# Mutating a helical minibinder against a PPM-type phosphatase domain

A binder at this site has to cover exposed hydrophobic side chains while accommodating the charged and polar groups scattered among them. Tyrosine, leucine and methionine lie alongside acidic residues, and much of the surface is loop, where backbone groups also need partners. The target was a PPM-type phosphatase domain-containing protein from Negativicutes, and the binder had 77 residues. All structures and outcomes described here were computed, and none came from an experiment.

Target sequence: MQQVYKATDVGLVRKGNEDNLAVFDAVYAVADGMGGEAAGEVASQMLVDTVRQELSGRENIDAGAMQAAILSANDAIRHYVGEHPGCEGMGTTATLLHIDEGKGRAYWAHVGDSRLYLLRPGQAQLEQLTQDHSYVEDLVREGTITREEAKRHPQRNMLTRAVGAMENLLVDTGELAVAQGDTLLLATDGLMKHMTDEEITRLLQQGAADPAQILVQTALNAGGRDNVTVVVVSLT

Starting binder sequence: MSEEERAEYRRELRILYRYLLRQIARHPNGKDLYESQAQPLAFLEELARSDEEARRFLAEVERRIAELQEEAERAAR

Structure prediction before any mutation:
């Protein structure tokens, strides 16, 4: 059984919530919109609407189907920008998860710096399944800077991929075996701005009645500087 | 800005622009990514007005972009 918890909050500083999420047919998505106040909100909404339109009621959802849904959203947002002057720079992250319990598999697709995490029973710490599509992440992987230097880097907010922003969008995909006791977390970066992986792991292991609400509230209590959105899926 | 700070800033811009040139050369979305970096390019151009090392680097960047554009045009025929 998939026990699902979700929460989204504008935070304490931002004027509008440009994040979005979707939960349907064991498909889970988070999106972090960008491009000015109204444009980011439209972009993340178009992402979740397209994902729902393409995947709702579909048999055999796999990583390829979710990749195709993200690419369809990319085309839709780029078309919208072409018809709406003032929306240049409009785009969104997208992190999608589907869990097929019958097969014991999870599938994911990803663009940007939102994240999908896995926590298995007995693990000391979350495992990040997705890789951030950011300039500083590339520099860390190349050995040009350390991960500590990346946290303070002047271009730390520079994404290298965003849905709606690229003519030739590259979408990362993956799949993994899942089992009873596993927890999956989708989160926009407003969570990670305020919480370390260790703190998130501890909160997920507490067994609270609503772990998504606790994660969001903890980020708000720590300053709430950005929109915060999470989806927690517990396999019970 | 001290000369030490200026030298470190030149180094950071070199890293960024060599990275962007690699993205253009290797990835389908590299040109889109490069074009999104208008502010760092404008700053490099401003620095190049008074800094010979920056001027030489800007010329290198412009040459590489022209080469990549010509390669793309040949591939499109």
């Amino acid at each position: 059984m998939q026990q699902v918890y979700k929460a989204t909050d504008v935070g304490l500083v931002r004027k509008g919530n440009e994040d979005n999420l979707a939960v349907f047919d064991a498909v889970y998505a988070v999106a972090d919109g960008m491009g000015g106040e109204a444009a980011g909100e439209v972009a993340s909404q178009m992402l979740v609407d397209t994902v729902r339109q393409e995947l709702s009621g579909r048999e055999n959802i796999d990583a390829g189907a979710m990749q195709a849904a993200i690419l369809s959203a990319n085309d839709a947002i780029r078309h919208y920008v072409g018809e709406h002057p003032g929306c240049e720079g409009m785009g969104t992250t997208a992190t999608l998860l589907h869990i097929d319990e019958g097969k014991g598999r999870a599938y994911w697709a990803h663009v940007g710096d939102s994240r999908l995490y896995l926590l298995r029973p007995g693990q000391a710490q979350l495992e990040q399944l997705t890789q951030d599509h950011s300039y500083v992440e590339d520099l860390v992987r190349e050995g040009t800077i350390t991960r500590e230097e990346a946290k303070r880097h002047p271009q730390r907010n520079m994404l290298t991929r965003a849905v709606g922003a690229m003519e030739n969008l590259l979408v990362d995909t993956g799949e993994l075996a899942v089992a009873q006791g596993d927890t999956l977390l989708l989160a926009t970066d407003g969570l990670m701005k305020h919480m370390t992986d260790e703190e998130i792991t501890r909160l997920l292991q507490q067994g609270a009645a609503d772990p998504a609400q606790i994660l969001v509230q903890t980020a708000l209590n720590a300053g709430g500087r950005d929109n915060v959105t999470v989806v927690v899926v517990s396999l019970t | 800005m001290s000369e030490e700070e200026r030298a470190e800033y030149r180094r950071e811009l070199r890293i960024l622009y060599r990275y962007l040139l690699r993205q253009i050369a290797r990835h389908p979305n590299g040109k889109d990514l490069y074009e999104s970096q208008a502010q760092p390019l404008a700053f490099l151009e401003e620095l190049a007005r008074s800094d010979e090392e920056a001027r030489r680097f800007l010329a290198e960047v412009e040459r590489r972009i022209a080469e990549l554009q010509e390669e793309a045009e040949r591939a499109a025929r």

In the starting model, binder helix 1 laid I15, L16 and Y19 against target L139, Y135 and M158. Binder Y19 also hydrogen-bonded to target D138, and binder R22 paired with target E142. Helix 2 and the preceding loop met the target's loops between M158 and L170. Each design was made from, and compared with, the best sequence so far, called the template.

## 1. R26K

R26K was predicted to be helpful and became part of the template. Neither arginine nor lysine at this helix 1 position held a steady contact with the target, and both are positively charged, so the contacts did not explain the gain.

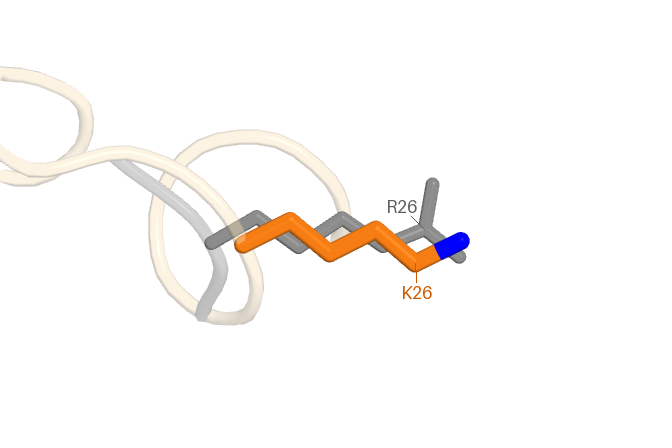
R26K, with no target residue near enough to draw; close-ups show the old side chain in gray, the new one in orange and target residues in blue. The close-ups each come from a single predicted structure, whose polar contacts are dashed; a bond that most other predictions lack is treated as absent in the text.

## 2. E12D and D32I

This pair was predicted to bind more weakly and was dropped. In helix 2, D32 had rested against target M166 and E167 and hydrogen-bonded to the backbone of E167 and N168. Isoleucine, whose side chain cannot hydrogen-bond, only grazed target A165. Helix 1 position 12 was peripheral with either acid. Lost polar contacts at position 32 were the likelier cause, although neither mutation was tried alone.

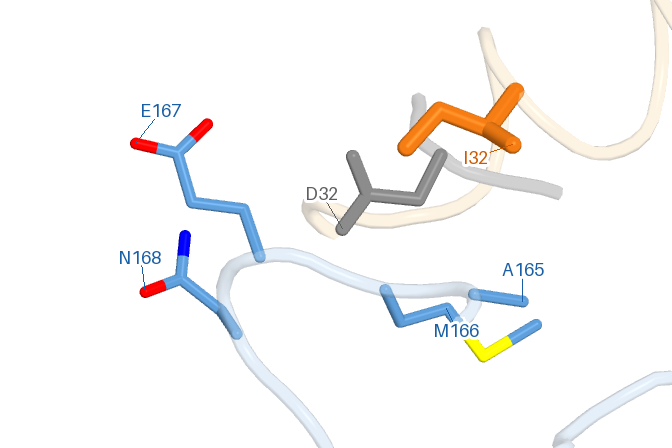
D32I with target A165, M166, E167 and N168.

## 3. Y19W

Y19W was expected to reduce affinity, so tyrosine stayed. Tryptophan kept the contact with target Y135 and the hydrogen bond to D138, and also reached M158 and T160. The binder shifted, however, gaining some loop contacts while D32 came away from target M166. The larger ring may have fitted only by displacing the rest of the interface.

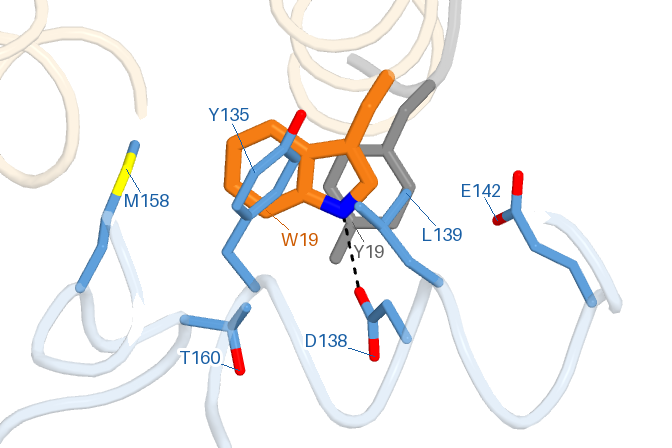
Y19W with target Y135, D138, L139, E142, M158 and T160.

## 4. L16V, L20Y, R22H and Q23N

Together, these helix 1 mutations were predicted to be severely damaging and were discarded. The variant could not be placed reliably on the target. In the template, L16 lay against target Y135 and M158, L20 brushed M158, R22 paired with E142, and Q23 had no stable partner. Shortening L16 and removing the arginine could both have mattered, but no single mutation could be blamed.

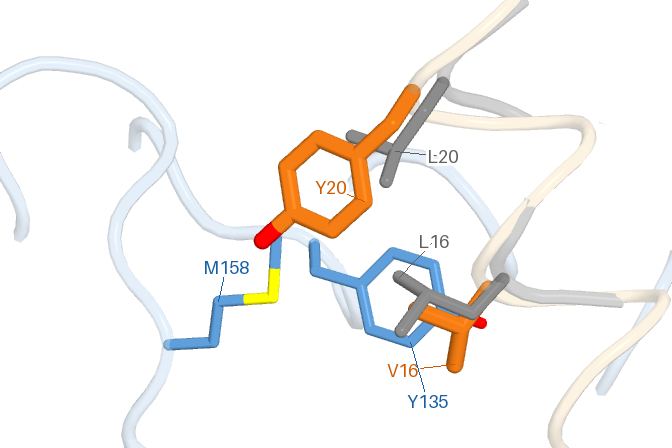
L16V and L20Y, overlaid on the template's pose, with target Y135 and M158.

## 5. L16F

L16F was predicted to be tolerated, with no clear gain, and the template kept leucine. Phenylalanine still covered target Y135 and M158, though the backbone hydrogen bond to Y135 disappeared. As the binder shifted, its Q39, P40 and F43 picked up target L159, M158 and Q155, while N29 and D32 lost contacts. These gains and losses may have canceled.

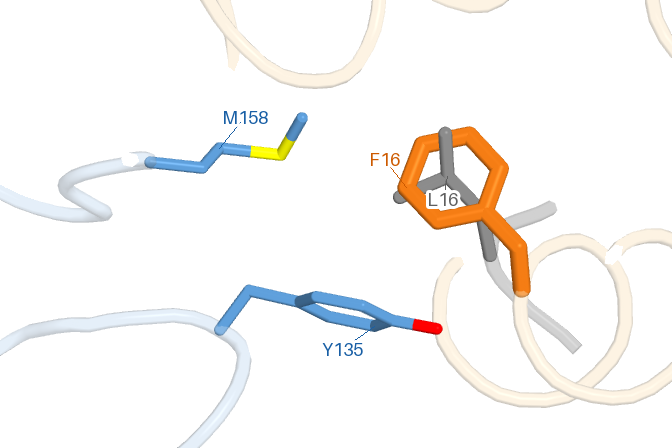
L16F with target Y135 and M158.

## 6. R22S

With R22S, the binder was predicted to bind worse, and arginine was retained. Serine, short and uncharged, could not replace the salt bridge to target E142 and found no other steady partner. A new contact between binder Y19 and target T160 apparently did not compensate.

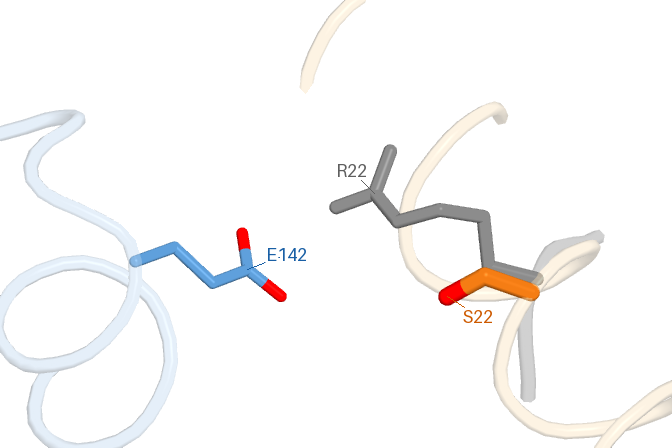
R22S with target E142.

## 7. L16Q and L33R

A large loss of affinity was expected for L16Q with L33R, and neither was kept. No trustworthy binding mode emerged. L16 had covered target Y135 and M158, and L33 in helix 2 had leaned on target T160. Putting polar side chains in place of both leucines plausibly disrupted hydrophobic packing, though their effects were not separated.

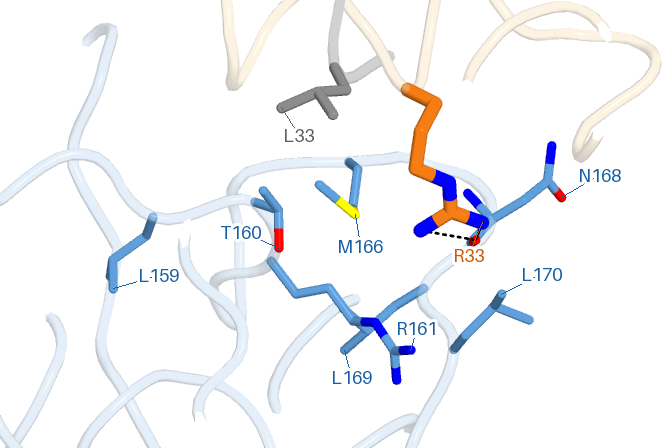
L33R with target L159, T160, R161, M166, N168, L169 and L170.

## 8. E12K, Y19W, R22D and L33P

This combination was predicted to bind far more weakly and was set aside. Its position on the target was uncertain, leaving only inferences. R22D turned the partner of target E142 into a like charge, proline could have distorted helix 2, and Y19W had already been unfavorable alone. E12K reversed a charge at the interface's edge, near target Y135 and H153.

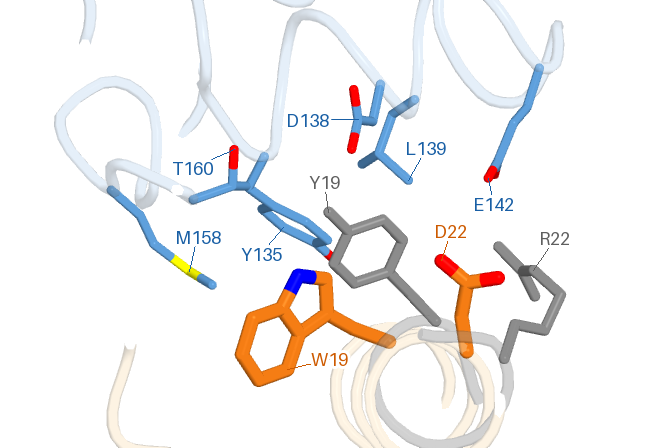
Y19W and R22D, overlaid on the template's pose, with target Y135, D138, L139, E142, M158 and T160.

## 9. Y19E

On its own, Y19E was predicted to be very harmful, and the template stood. No dependable pose was found. Glutamate removed the ring that had lain against target Y135 and would have put a negative charge beside target D138. Taken with Y19W, this suggested that the site suited a hydrogen-bonding aromatic of about tyrosine's size.

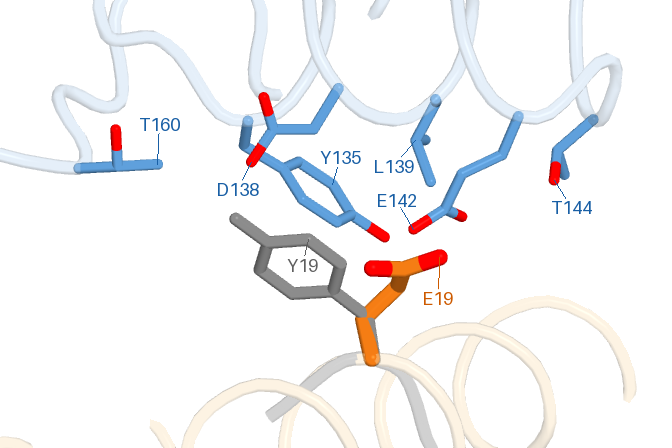
Y19E, overlaid on the template's pose, with target Y135, D138, L139, E142, T144 and T160.

## 10. D32E and F57M

D32E with F57M was predicted to bind much more tightly, and both entered the template. E32 only lightly touched target N168, giving up the aspartate's backbone hydrogen bonds but also its closeness to the negative E167. Position 57, in helix 3, had no steady target contact before or after.

The binder moved to a new pose. Its K31 and E35 formed salt bridges with target E167 and R78, respectively, and its Y19 reached target L139, while L16 left target M158 and L33 left target T160. D32I had also lost the hydrogen bonds, without gaining these charge pairs, so the new arrangement probably supplied the benefit. Neither mutation could be credited alone.

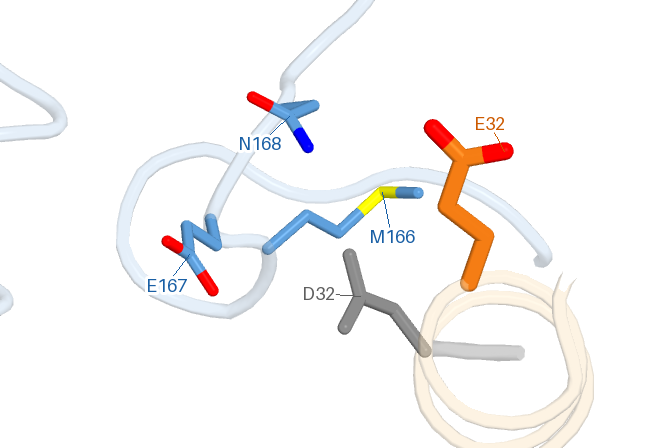
D32E with target M166, E167 and N168.

## 11. Q39L

Q39L was predicted to be strongly damaging and was rejected. In helix 2, Q39 had rested against target M158 and L159 and hydrogen-bonded to the L159 backbone. Leucine touched L159, T160 and R161 but could not make that bond. Binder E35 also lost its hold on target R78, M166 and E167, despite new polar contacts elsewhere, including one between binder K26 and target E142. The glutamine amide seemed to help position the helix.

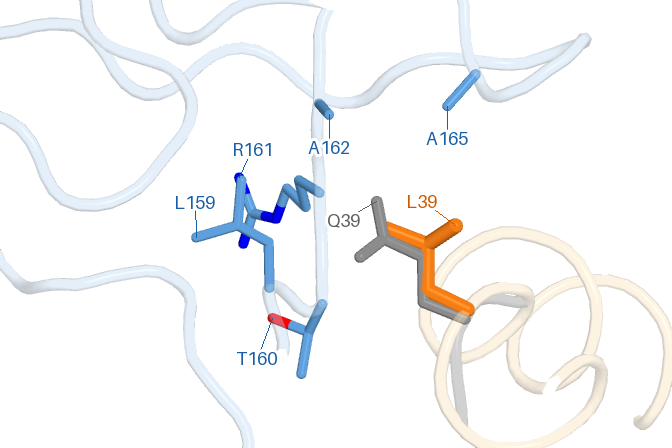
Q39L, with the template binder overlaid on the new pose, beside target L159, T160, R161, A162 and A165.

## 12. E45R

The charge reversal E45R was predicted to be harmless but brought no advantage, so it was not carried forward. This helix 2 position had no lasting target contact with either side chain, consistent with the unchanged outcome.

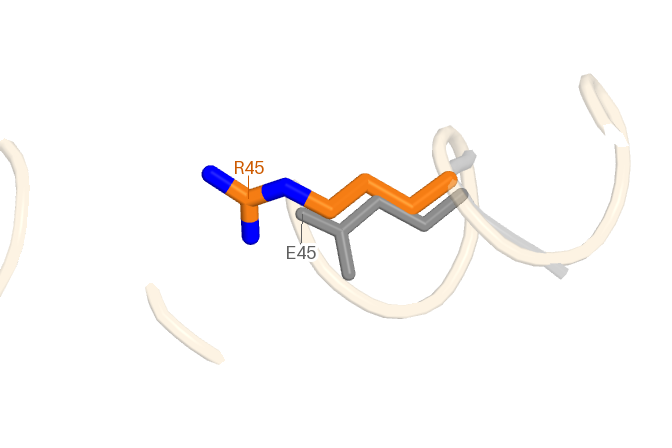
E45R, with no target residue close enough to show.

## 13. R6E, Y34R, L47Q and E71A

These mutations were jointly expected to enhance affinity, and all joined the template. They were spread across the three helices, and none of the old or new side chains steadily touched the target. The only change at the interface was that binder P40 left target Y135, which did not account for the improvement. An indirect effect on the binder's fold was possible.

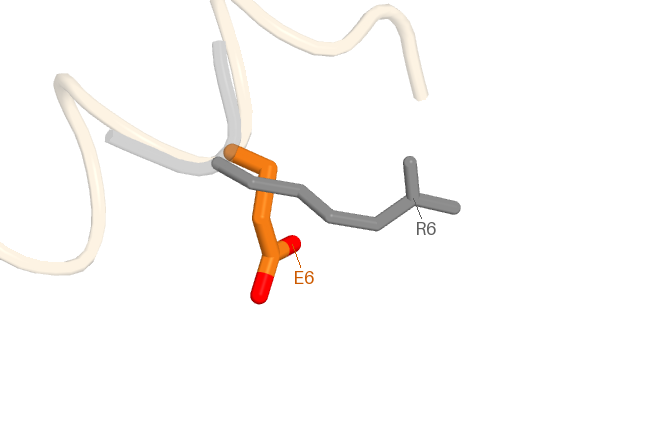
R6E, with no target residue within drawing range.

## 14. E35M and S36Y

The predicted effect of this helix 2 pair was harmful, and it was not adopted. M35 stayed against target M166 but lacked the glutamate's salt bridge to R78 and hydrogen bond to the E167 backbone. Where S36 had only skimmed the target, Y36 contacted R161, M166 and L170 and hydrogen-bonded to the N168 backbone. The added contacts apparently did not offset the loss of glutamate, though the tyrosine's own effect remained unknown.

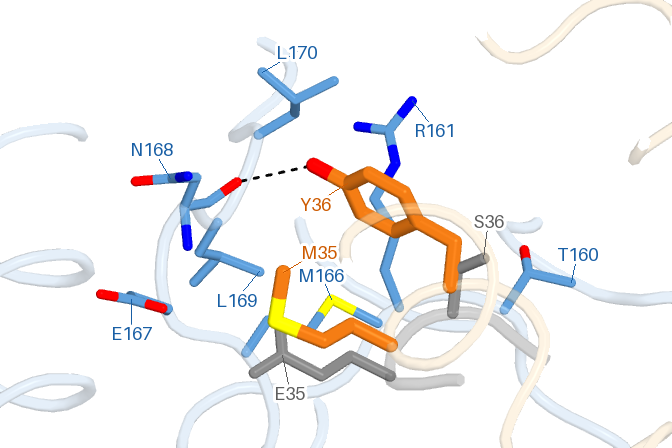
E35M and S36Y with target T160, R161, M166, E167, N168, L169 and L170.

## 15. E35F

Alone, E35F was predicted to bind far worse, so glutamate remained. Phenylalanine met only target A165, losing the contacts with R78, M166 and E167. Both hydrophobic replacements at position 35 had removed the salt bridge and the backbone hydrogen bond, suggesting that these outweighed the glutamate's repulsion from target E167.

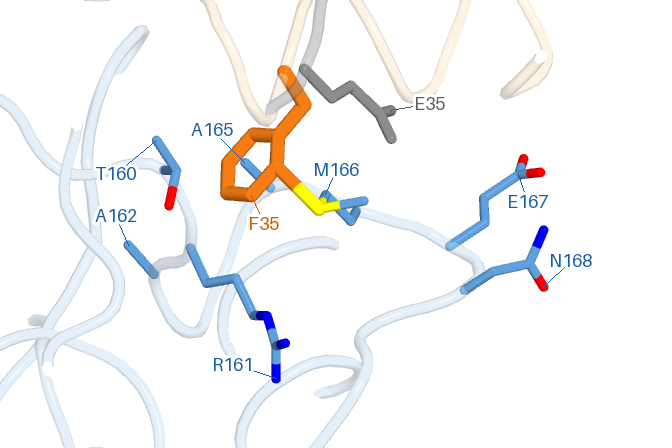
E35F with target T160, R161, A162, A165, M166, E167 and N168.

## What the predictions favored

Design 13 was the best overall, carrying R6E, R26K, D32E, Y34R, F57M, L47Q and E71A. It was predicted to bind far better than the starting binder, with a confidently modelled interface.

Final binder sequence: MSEEEEAEYRRELRILYRYLLRQIAKHPNGKELRESQAQPLAFLEEQARSDEEARRMLAEVERRIAELQEAAERAAR

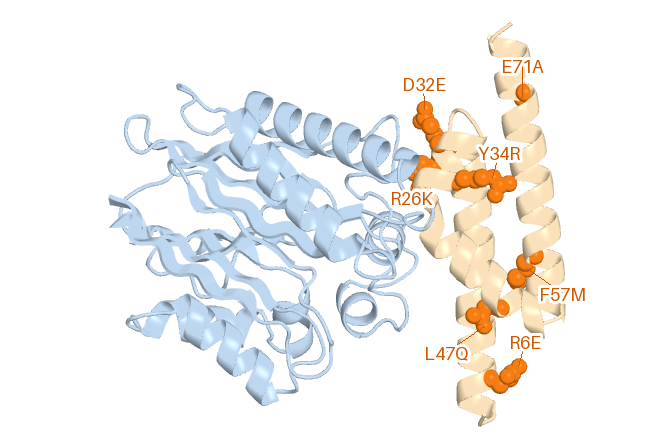
The final complex, with the target in pale blue, the binder in pale orange and side chains that differ from the start as orange spheres.

On helix 1, the predictions favored tyrosine at position 19, covering target Y135 and L139 and hydrogen-bonding to D138, and arginine at 22, opposite target E142. Position 16 accepted either leucine or phenylalanine against target Y135. Binder I15 contacted target L139 and T144 but was never varied.

On helix 2, they favored glutamate at 35 for target R78 and the E167 backbone, and glutamine at 39 for the target L159 backbone. Binder E32, introduced alongside F57M, hydrogen-bonded to target N168 in the final model. Binder K31 paired with target E167, while binder P40 and F43 covered target M158, although these positions also went untested.

The changes to avoid, according to the predictions, were a larger ring or an acid at 19, loss of the positive charge at 22, and hydrophobic replacements at 35 or 39. Extra packing did not make up for losing a well-placed salt bridge or hydrogen bond at those helix 2 positions.